Mutations in a nanobody designed against a bacterial plasmid stabilization protein

The surface that this nanobody covered on its target, a bacterial plasmid stabilization protein, centred on a helix mixing charged and hydrophobic side chains, with loops and a short strand alongside. Nobody measured binding, and every structure and effect here came from a model that predicts structures.

The target sequence was: MNYEVELAPPAQKDLDAFRGKLLAKFETLILALSDNPRPRHSKKLSGGGSNWRIRSGAYRILYEIDEKRKTVRVYRIAHRKDVYK

The starting nanobody was: EVQLVESGGGLVQPGGSLRLSCAASGRPLAGLAMAWYRQAPGKGRELVAGISLMGKTEYADSVKGRFTISRDNAKNTLYLQMNSLRPEDTAVYYCVAEEVILDGYDLDKAEYEEYWGQGTLVTVSS

Modelled complex:
């Protein structure tokens, strides 16, 4: 069963700042999370919940998995210096 | 493999409208980022409008408010509606598709393929 993938408003704003190949790469990955939200290169974040990270160069894609709803909610796509607030 | 064939170009008077179509074959458009580029005589190619995999659109400043990019995944076709045409819009217009290939969801090993149509000439002249 595939997951439904959603973008939280902050992630949509983050994504809107990208163009070209970088945008295409992030969108391809985000859509692919529908088939596998826990790929080999993902990392579960500490601090409770089901929060996950994928790296792309200096950027991080942060998302949460809700197994009950079968959803993946991407909430940040940010430079590593901006990810920790 | 993706093959792209543009149509709908022609001669039109200033202020007129044209709709360009780009028929794709070989695979569905749904997995591709798509764009229209144009090349005026003696100039380089420039982005006119793009539409991302997830539907984000963008436009060159020179065409905002006049041109609209869209796609119909059921017809496997990309469109460019061009309104209020001006002589500076005269160019060969190209349909472009981009595929991102991820090896095992590895963003550091992404590969990119671009596919270009043959172009369709748009001439805006009195």
């Amino acid at each position: 069963m595939n997951y439904e993938v959603e973008l939280a408003p902050p992630a949509q704003k983050d994504l809107d700042a990208f163009r070209g190949k970088l945008l295409a790469k992030f969108e391809t990955l985000i859509l692919a999370l529908s088939d596998n939200p826990r790929p080999r290169h993902s990392k579960k974040l500490s601090g409770g919940g089901s929060n996950w990270r994928i790296r792309s160069g200096a950027y991080r894609i942060l998302y949460e998995i809700d197994e009950k709803r079968k959803t993946v909610r991407v909430y940040r796509i940010a430079h590593r210096k901006d990810v920790y607030k | 493999e993706v093959q792209l064939v543009e149509s709908g170009g022609g001669l039109v008077q200033p202020g007129g409208s044209l709709r360009l179509s780009c028929a794709a074959s070989g695979r569905p458009l749904a997995g591709l980022a798509m764009a229209w580029y144009r090349q005026a005589p003696g100039k380089g190619r420039e982005l006119v409008a793009g539409i991302s995999l997830m539907g984000k659109t963008e436009y060159a400043d020179s065409v905002k408010g006049r041109f609209t990019i869209s796609r119909d995944n059921a017809k496997n076709t990309l469109y460019l509606q061009m309104n209020s045409l001006r002589p500076e819009d005269t160019a060969v217009y190209y349909c472009v598709a981009e595929e991102v290939i991820l090896d095992g969801y590895d963003l550091d090993k992404a590969e990119y393929e671009e596919y270009w149509g043959q172009g369709t000439l748009v001439t805006v002249s009195s």

Numbering ran sequentially along each chain, with no antibody scheme. All mutations were in the nanobody, and each mutant was built on and compared with the best design so far, the baseline.

The first mutant combined Leu53Lys and Met54Trp in CDR2. Leu53 had rested on Glu27, Thr28 and Leu31 of the target helix, with its backbone hydrogen-bonded to Glu27, while Met54 had touched the target's Leu7, Glu27, Ile30 and Leu31. The predicted effect was strongly negative, and the nanobody could not be placed reliably. A charge beside Leu31, an oversized ring, or both may have been responsible.

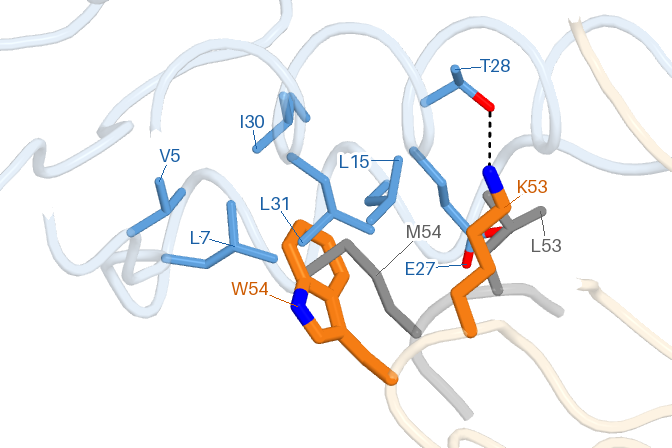
Leu53Lys and Met54Trp near target Leu7, Glu27 and Leu31, with old side chains gray, new ones orange and target residues blue. These views use one predicted model apiece and draw its polar contacts as dashes; the discussion ignores those that don't recur across predictions.

Leu53Phe alone put an aromatic ring where leucine had met the target's Glu27, Thr28 and Leu31. It was predicted to be highly deleterious. No dependable binding mode emerged, perhaps because a rigid ring was too bulky so close to the helix.

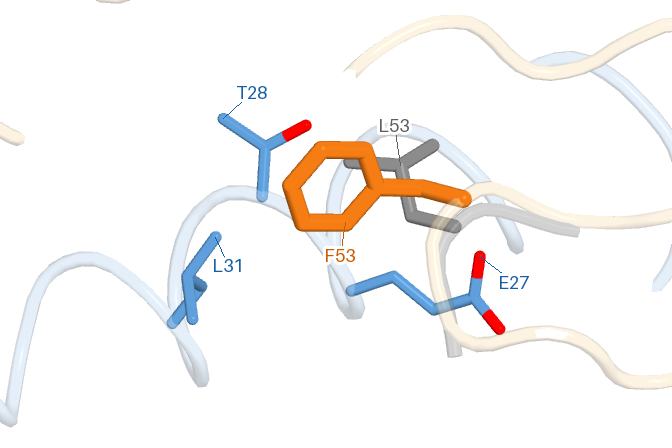
Leu53Phe beside target Glu27, Thr28 and Leu31.

In CDR3, Val100Gln came with Tyr112Asp. The valine had lain against the target's Ala24, Lys25 and Thr28, and the tyrosine against its Lys21. Together they had a large negative predicted effect and left the docking uncertain. Both swapped packing surface for polar groups, though either could have caused the loss.

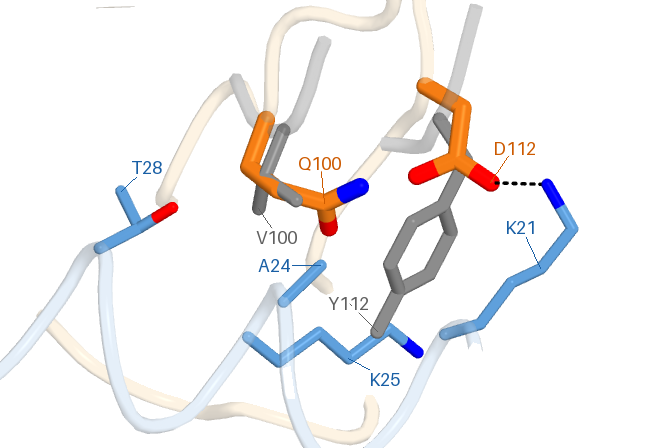
Val100Gln and Tyr112Asp with target Lys21, Ala24, Lys25 and Thr28.

Leu53Phe returned alongside Tyr112Arg, altering the leucine on the target helix and the tyrosine on the target's Lys21. This pair was predicted to be severely deleterious, with no trustworthy placement. Phenylalanine had done similar harm alone, so any cost of putting arginine near a lysine stayed hidden.

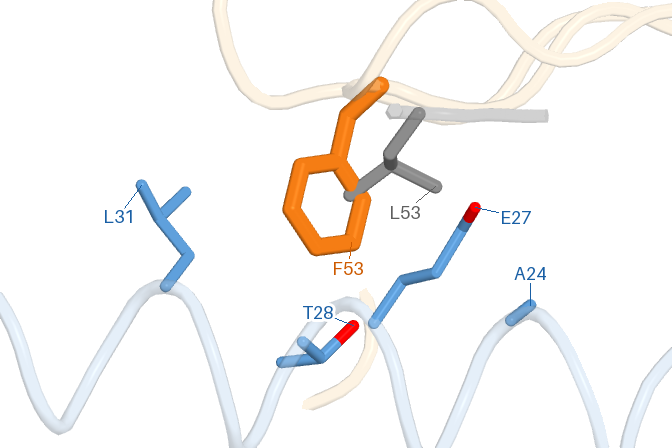
Leu53Phe among target Ala24, Glu27, Thr28 and Leu31.

Leu53Met offered an unbranched hydrophobic chain to the leucine's partners, the target's Glu27, Thr28 and Leu31. The mutation was predicted to be neutral, and the baseline stood. Methionine kept the backbone hydrogen bond and traded Leu31 for Ala24 on the target, while the nanobody's Leu107 gained a backbone hydrogen bond to target Lys25. A nonpolar chain of similar size apparently served about as well here.

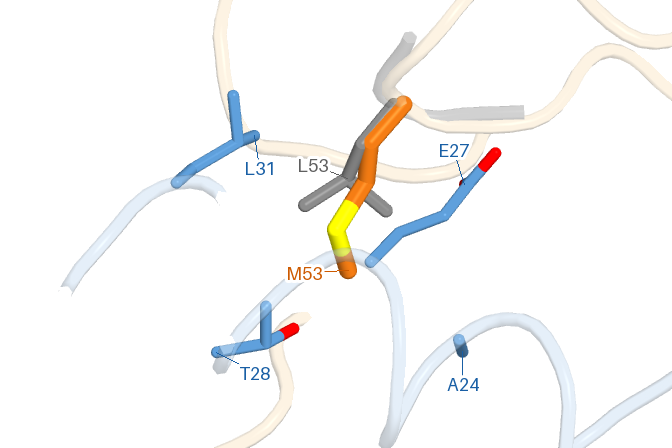
Leu53Met against target Ala24, Glu27, Thr28 and Leu31.

Next came Glu58Arg with Val100Leu. Glu58, in CDR2, had formed a salt bridge with the target's Arg19, and Val100 had sat on its Ala24, Lys25 and Thr28. The predicted effect was negative, and the arrangement of the complex was unclear. Repulsion between arginines and crowding by the larger leucine were both plausible, but could not be separated.

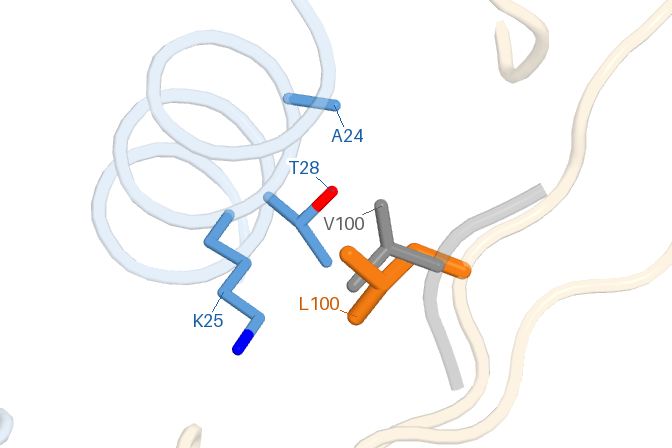
Val100Leu facing target Ala24, Lys25 and Thr28.

Asp106Thr and Tyr112Glu changed two CDR3 residues that had touched the target's His41 and Lys21, respectively. The mutant was predicted to be strongly deleterious and gave no reliable contacts to inspect. Every mutant lacking Tyr112 had fared badly, which suggested that its ring mattered, although it was never mutated alone.

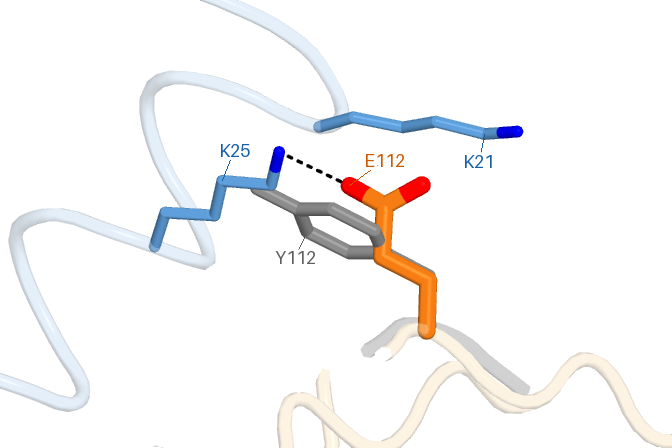
Tyr112Glu near target Lys21 and Lys25.

Asp106Ile, by itself, replaced the acid lying against the target's His41 with a hydrophobic residue. Its predicted effect was negligible, so it was not kept. Isoleucine still touched His41, and hydrogen bonds appeared from the nanobody's Leu107 backbone to target Lys25 and from its Tyr112 to the backbone of target Lys21. Position 106 seemed not to need a charge.

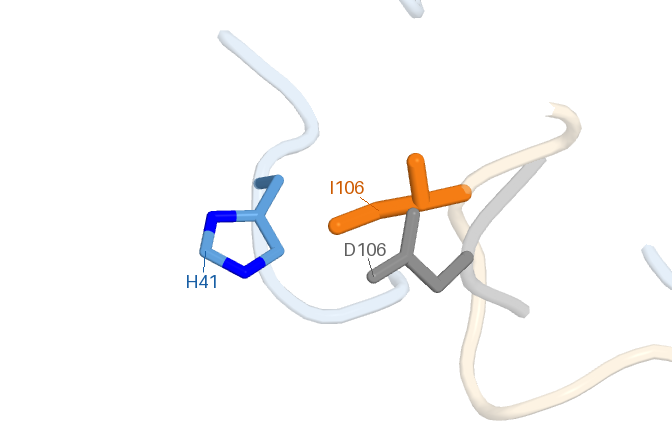
Asp106Ile next to target His41.

Leu102His altered a CDR3 leucine that had covered Thr28 and Leu29 on the target helix. This was predicted to be deleterious, and the model could not settle on a binding mode. A polar ring was probably a poor partner for the hydrocarbon side chain of Leu29.

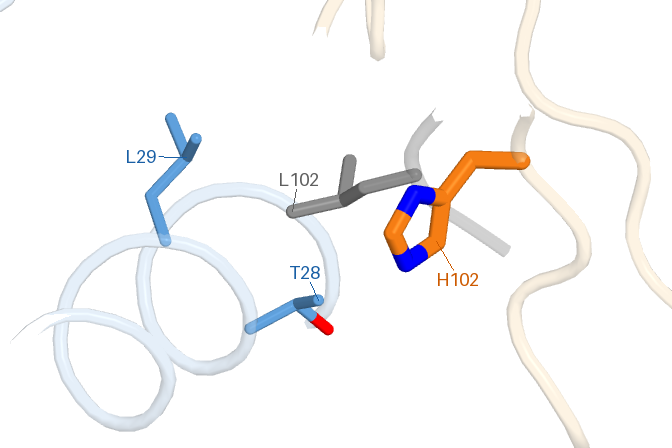
Leu102His with target Thr28 and Leu29.

Back in CDR2, Leu53Asn set a small amide where leucine had contacted the target's Glu27, Thr28 and Leu31. The effect was predicted to be negative, with the nanobody's position in doubt. Since asparagine roughly resembles leucine in shape, lost hydrophobicity was the likely cause.

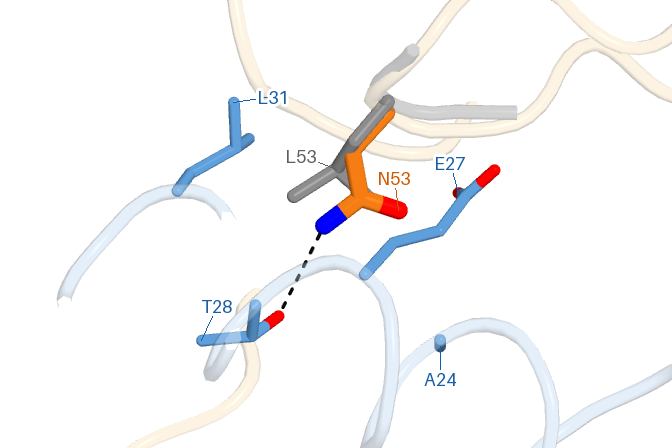
Leu53Asn beside target Ala24, Glu27, Thr28 and Leu31.

Leu107Pro changed a CDR3 residue that had spanned Lys25 and Leu29 on the target helix and Ile54 and Ser56 on the target strand. It was predicted to be beneficial, and this mutant became the baseline. Proline retained Leu29 and Ser56, added the target's His41 and Arg55, and made a backbone hydrogen bond to Lys25. That bond had also appeared in neutral mutants, so the gain more likely came from the shifted packing or a stiffer loop.

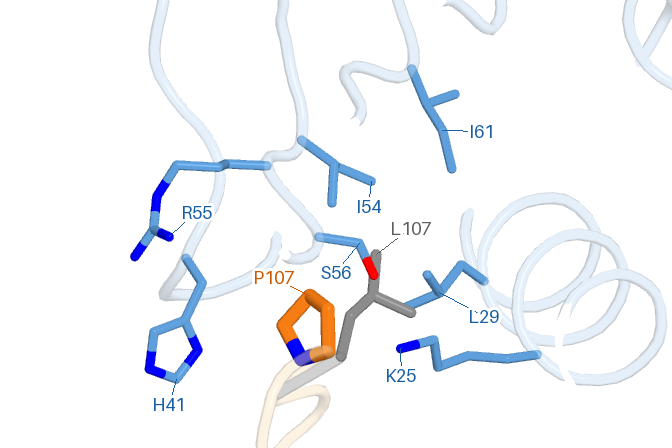
Leu107Pro amid target Lys25, Leu29, His41, Ile54, Arg55 and Ser56.

On that background came Leu53Ile and Met54Phe. Leu53 still lay on the target's Glu27, Thr28 and Leu31, Met54 now met its Leu7, Glu27 and Leu31, and both backbones were hydrogen-bonded to Glu27. The predicted effect was positive, and both mutations were carried forward. The hydrogen bonds survived, both residues let go of Leu31, and Phe54 picked up the target's Leu15 and Ile30. The ring may have filled a hydrophobic pocket more fully, but the credit belonged to the pair.

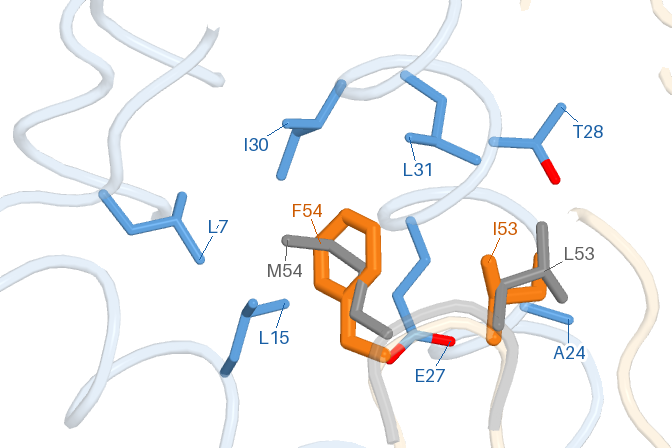
Leu53Ile and Met54Phe with target Leu7, Leu15, Glu27, Thr28, Ile30 and Leu31.

Ile53Met then replaced the isoleucine resting on the target's Glu27 and Thr28. It was predicted to be deleterious. Methionine preserved the backbone hydrogen bond and even added the target's Ala24 and Leu31, so the contacts did not explain the result. Possibly the more rigid, branched isoleucine held the loop better next to Phe54.

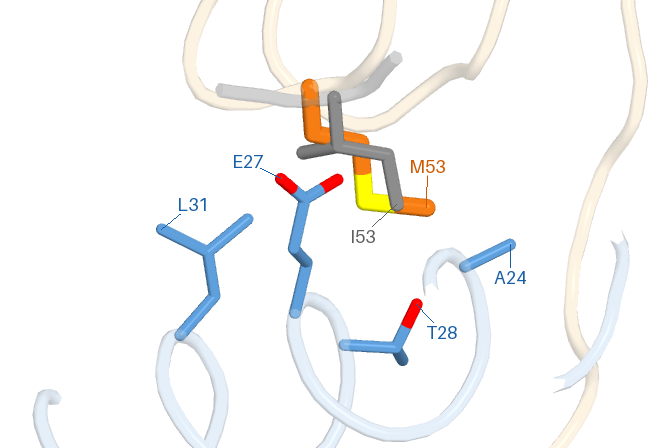
Ile53Met against target Ala24, Glu27, Thr28 and Leu31.

Phe54Tyr added a hydroxyl to the ring that had nestled among the target's Leu7, Leu15, Glu27 and Ile30. The predicted effect was large and negative. Tyrosine lost Leu15 while keeping the other contacts, which suggested that this nonpolar pocket had no room or no partner for a hydroxyl.

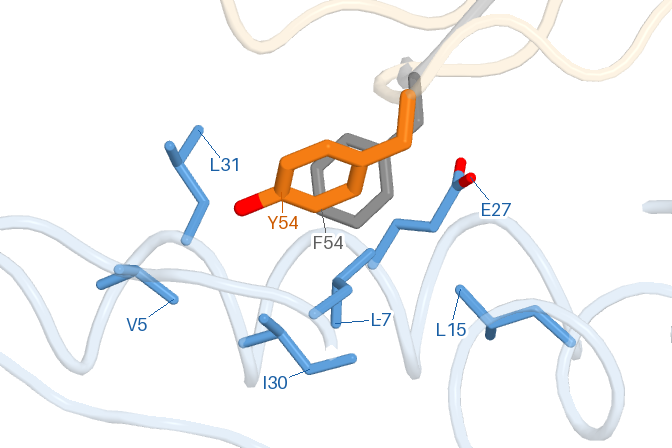
Phe54Tyr among target Leu7, Leu15, Glu27 and Ile30.

Phe54Asp presented a short acid to the same target residues in place of the ring. It was predicted to be highly deleterious, and no credible complex resulted. Aspartate presumably gave up the hydrophobic packing while bringing a like charge near the target's Glu27.

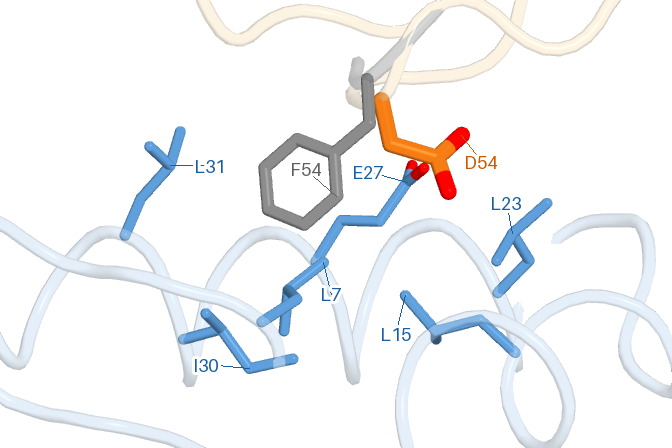
Phe54Asp, laid onto the earlier design's pose, with target Leu7, Leu15, Glu27 and Ile30.

In CDR3, Gly104Glu gave a side chain to a residue that had only grazed Arg40 and His41 in a target loop. Here the predicted effect was positive, and the mutation joined the baseline. Glutamate lay along Arg40, formed a salt bridge with it, and hydrogen-bonded through its backbone to His41. Nearby in the nanobody, Tyr105 came against target Arg40, Asp108 gained a salt bridge with target Lys25, and Asp106 left target His41. Charge pairing along this basic edge probably drove the gain.

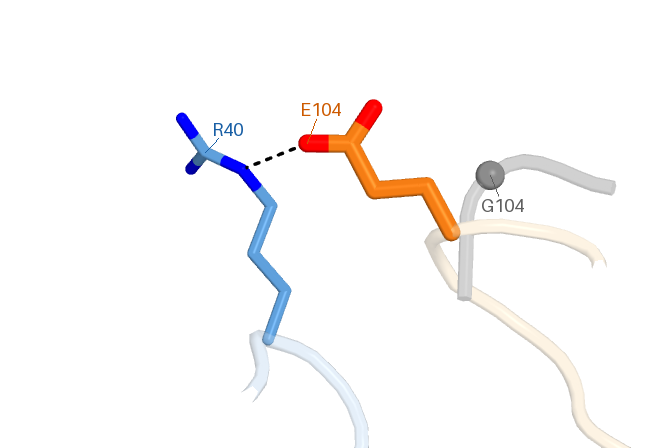
Gly104Glu facing target Arg40.

Phe54Val substituted a small hydrophobic residue for the ring touching the target's Leu7, Leu15, Glu27 and Ile30. The mutant was predicted to be severely deleterious. Valine reached only the target's Glu27 and Leu31 and lost the backbone hydrogen bond, although the neighbouring Ile53 gained contact with Leu31. Hydrophobicity without reach was apparently insufficient.

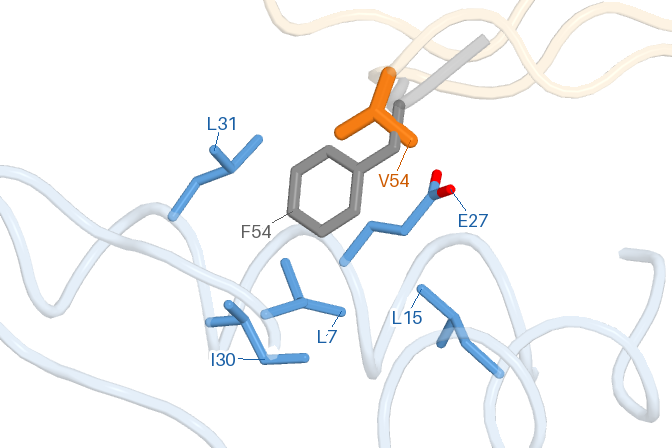
Phe54Val near target Leu7, Leu15, Glu27, Ile30 and Leu31.

Glu104Asp shortened the acid that had paired with the target's Arg40 and hydrogen-bonded to its His41. It was predicted to be neutral, and glutamate stayed. Yet aspartate hardly reached either residue, so the contacts did not account for the tie. Perhaps a negative charge in the vicinity mattered more than one particular salt bridge.

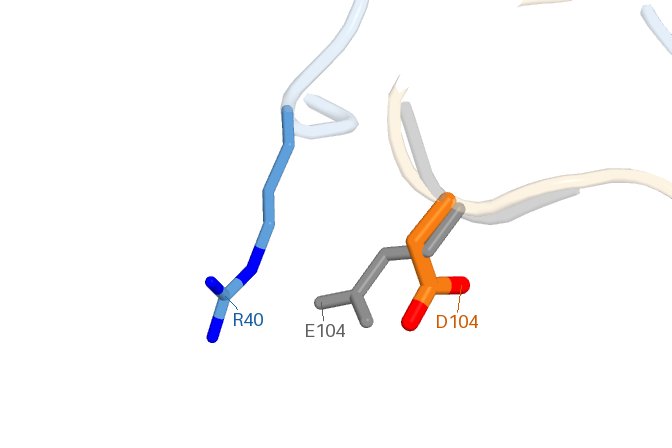
Glu104Asp beside target Arg40.

The best design of the series carried Leu53Ile, Met54Phe, Gly104Glu and Leu107Pro. Relative to the start, their combined predicted effect was strongly positive, and the interface was modelled with confidence.

Its sequence was: EVQLVESGGGLVQPGGSLRLSCAASGRPLAGLAMAWYRQAPGKGRELVAGISIFGKTEYADSVKGRFTISRDNAKNTLYLQMNSLRPEDTAVYYCVAEEVILDEYDPDKAEYEEYWGQGTLVTVSS

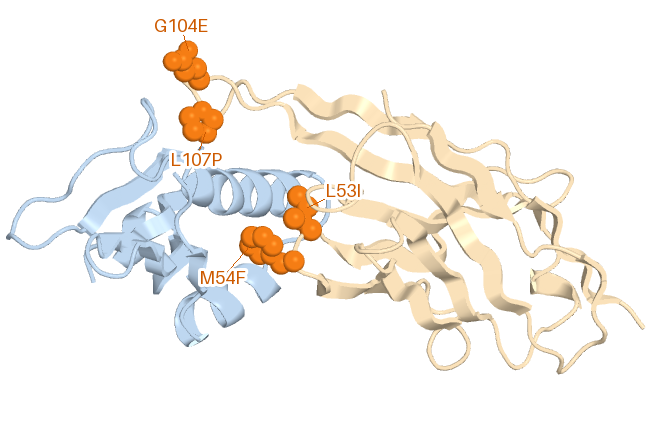
The whole final complex, with the target pale blue, the nanobody pale orange and the side chains that differ from the start as orange spheres.

So what did this target want from a binder? In CDR2, the predictions favored a medium-sized aliphatic residue at 53, preferably isoleucine when 54 was phenylalanine, with that ring reaching the target's Leu7, Leu15 and Ile30 and both backbones hydrogen-bonded to its Glu27. In CDR3, they favored proline at 107, between the target's helix and strand, and an acid at 104 near its Arg40. They also supported keeping the nanobody's hydrophobic Leu102 and, on the weaker evidence of paired mutations, Glu58, Val100 and Tyr112, whereas position 106 accepted either aspartate or isoleucine. They disfavored an aromatic or polar residue at 53, histidine at 102, and a hydroxyl, an acid or a short side chain at 54.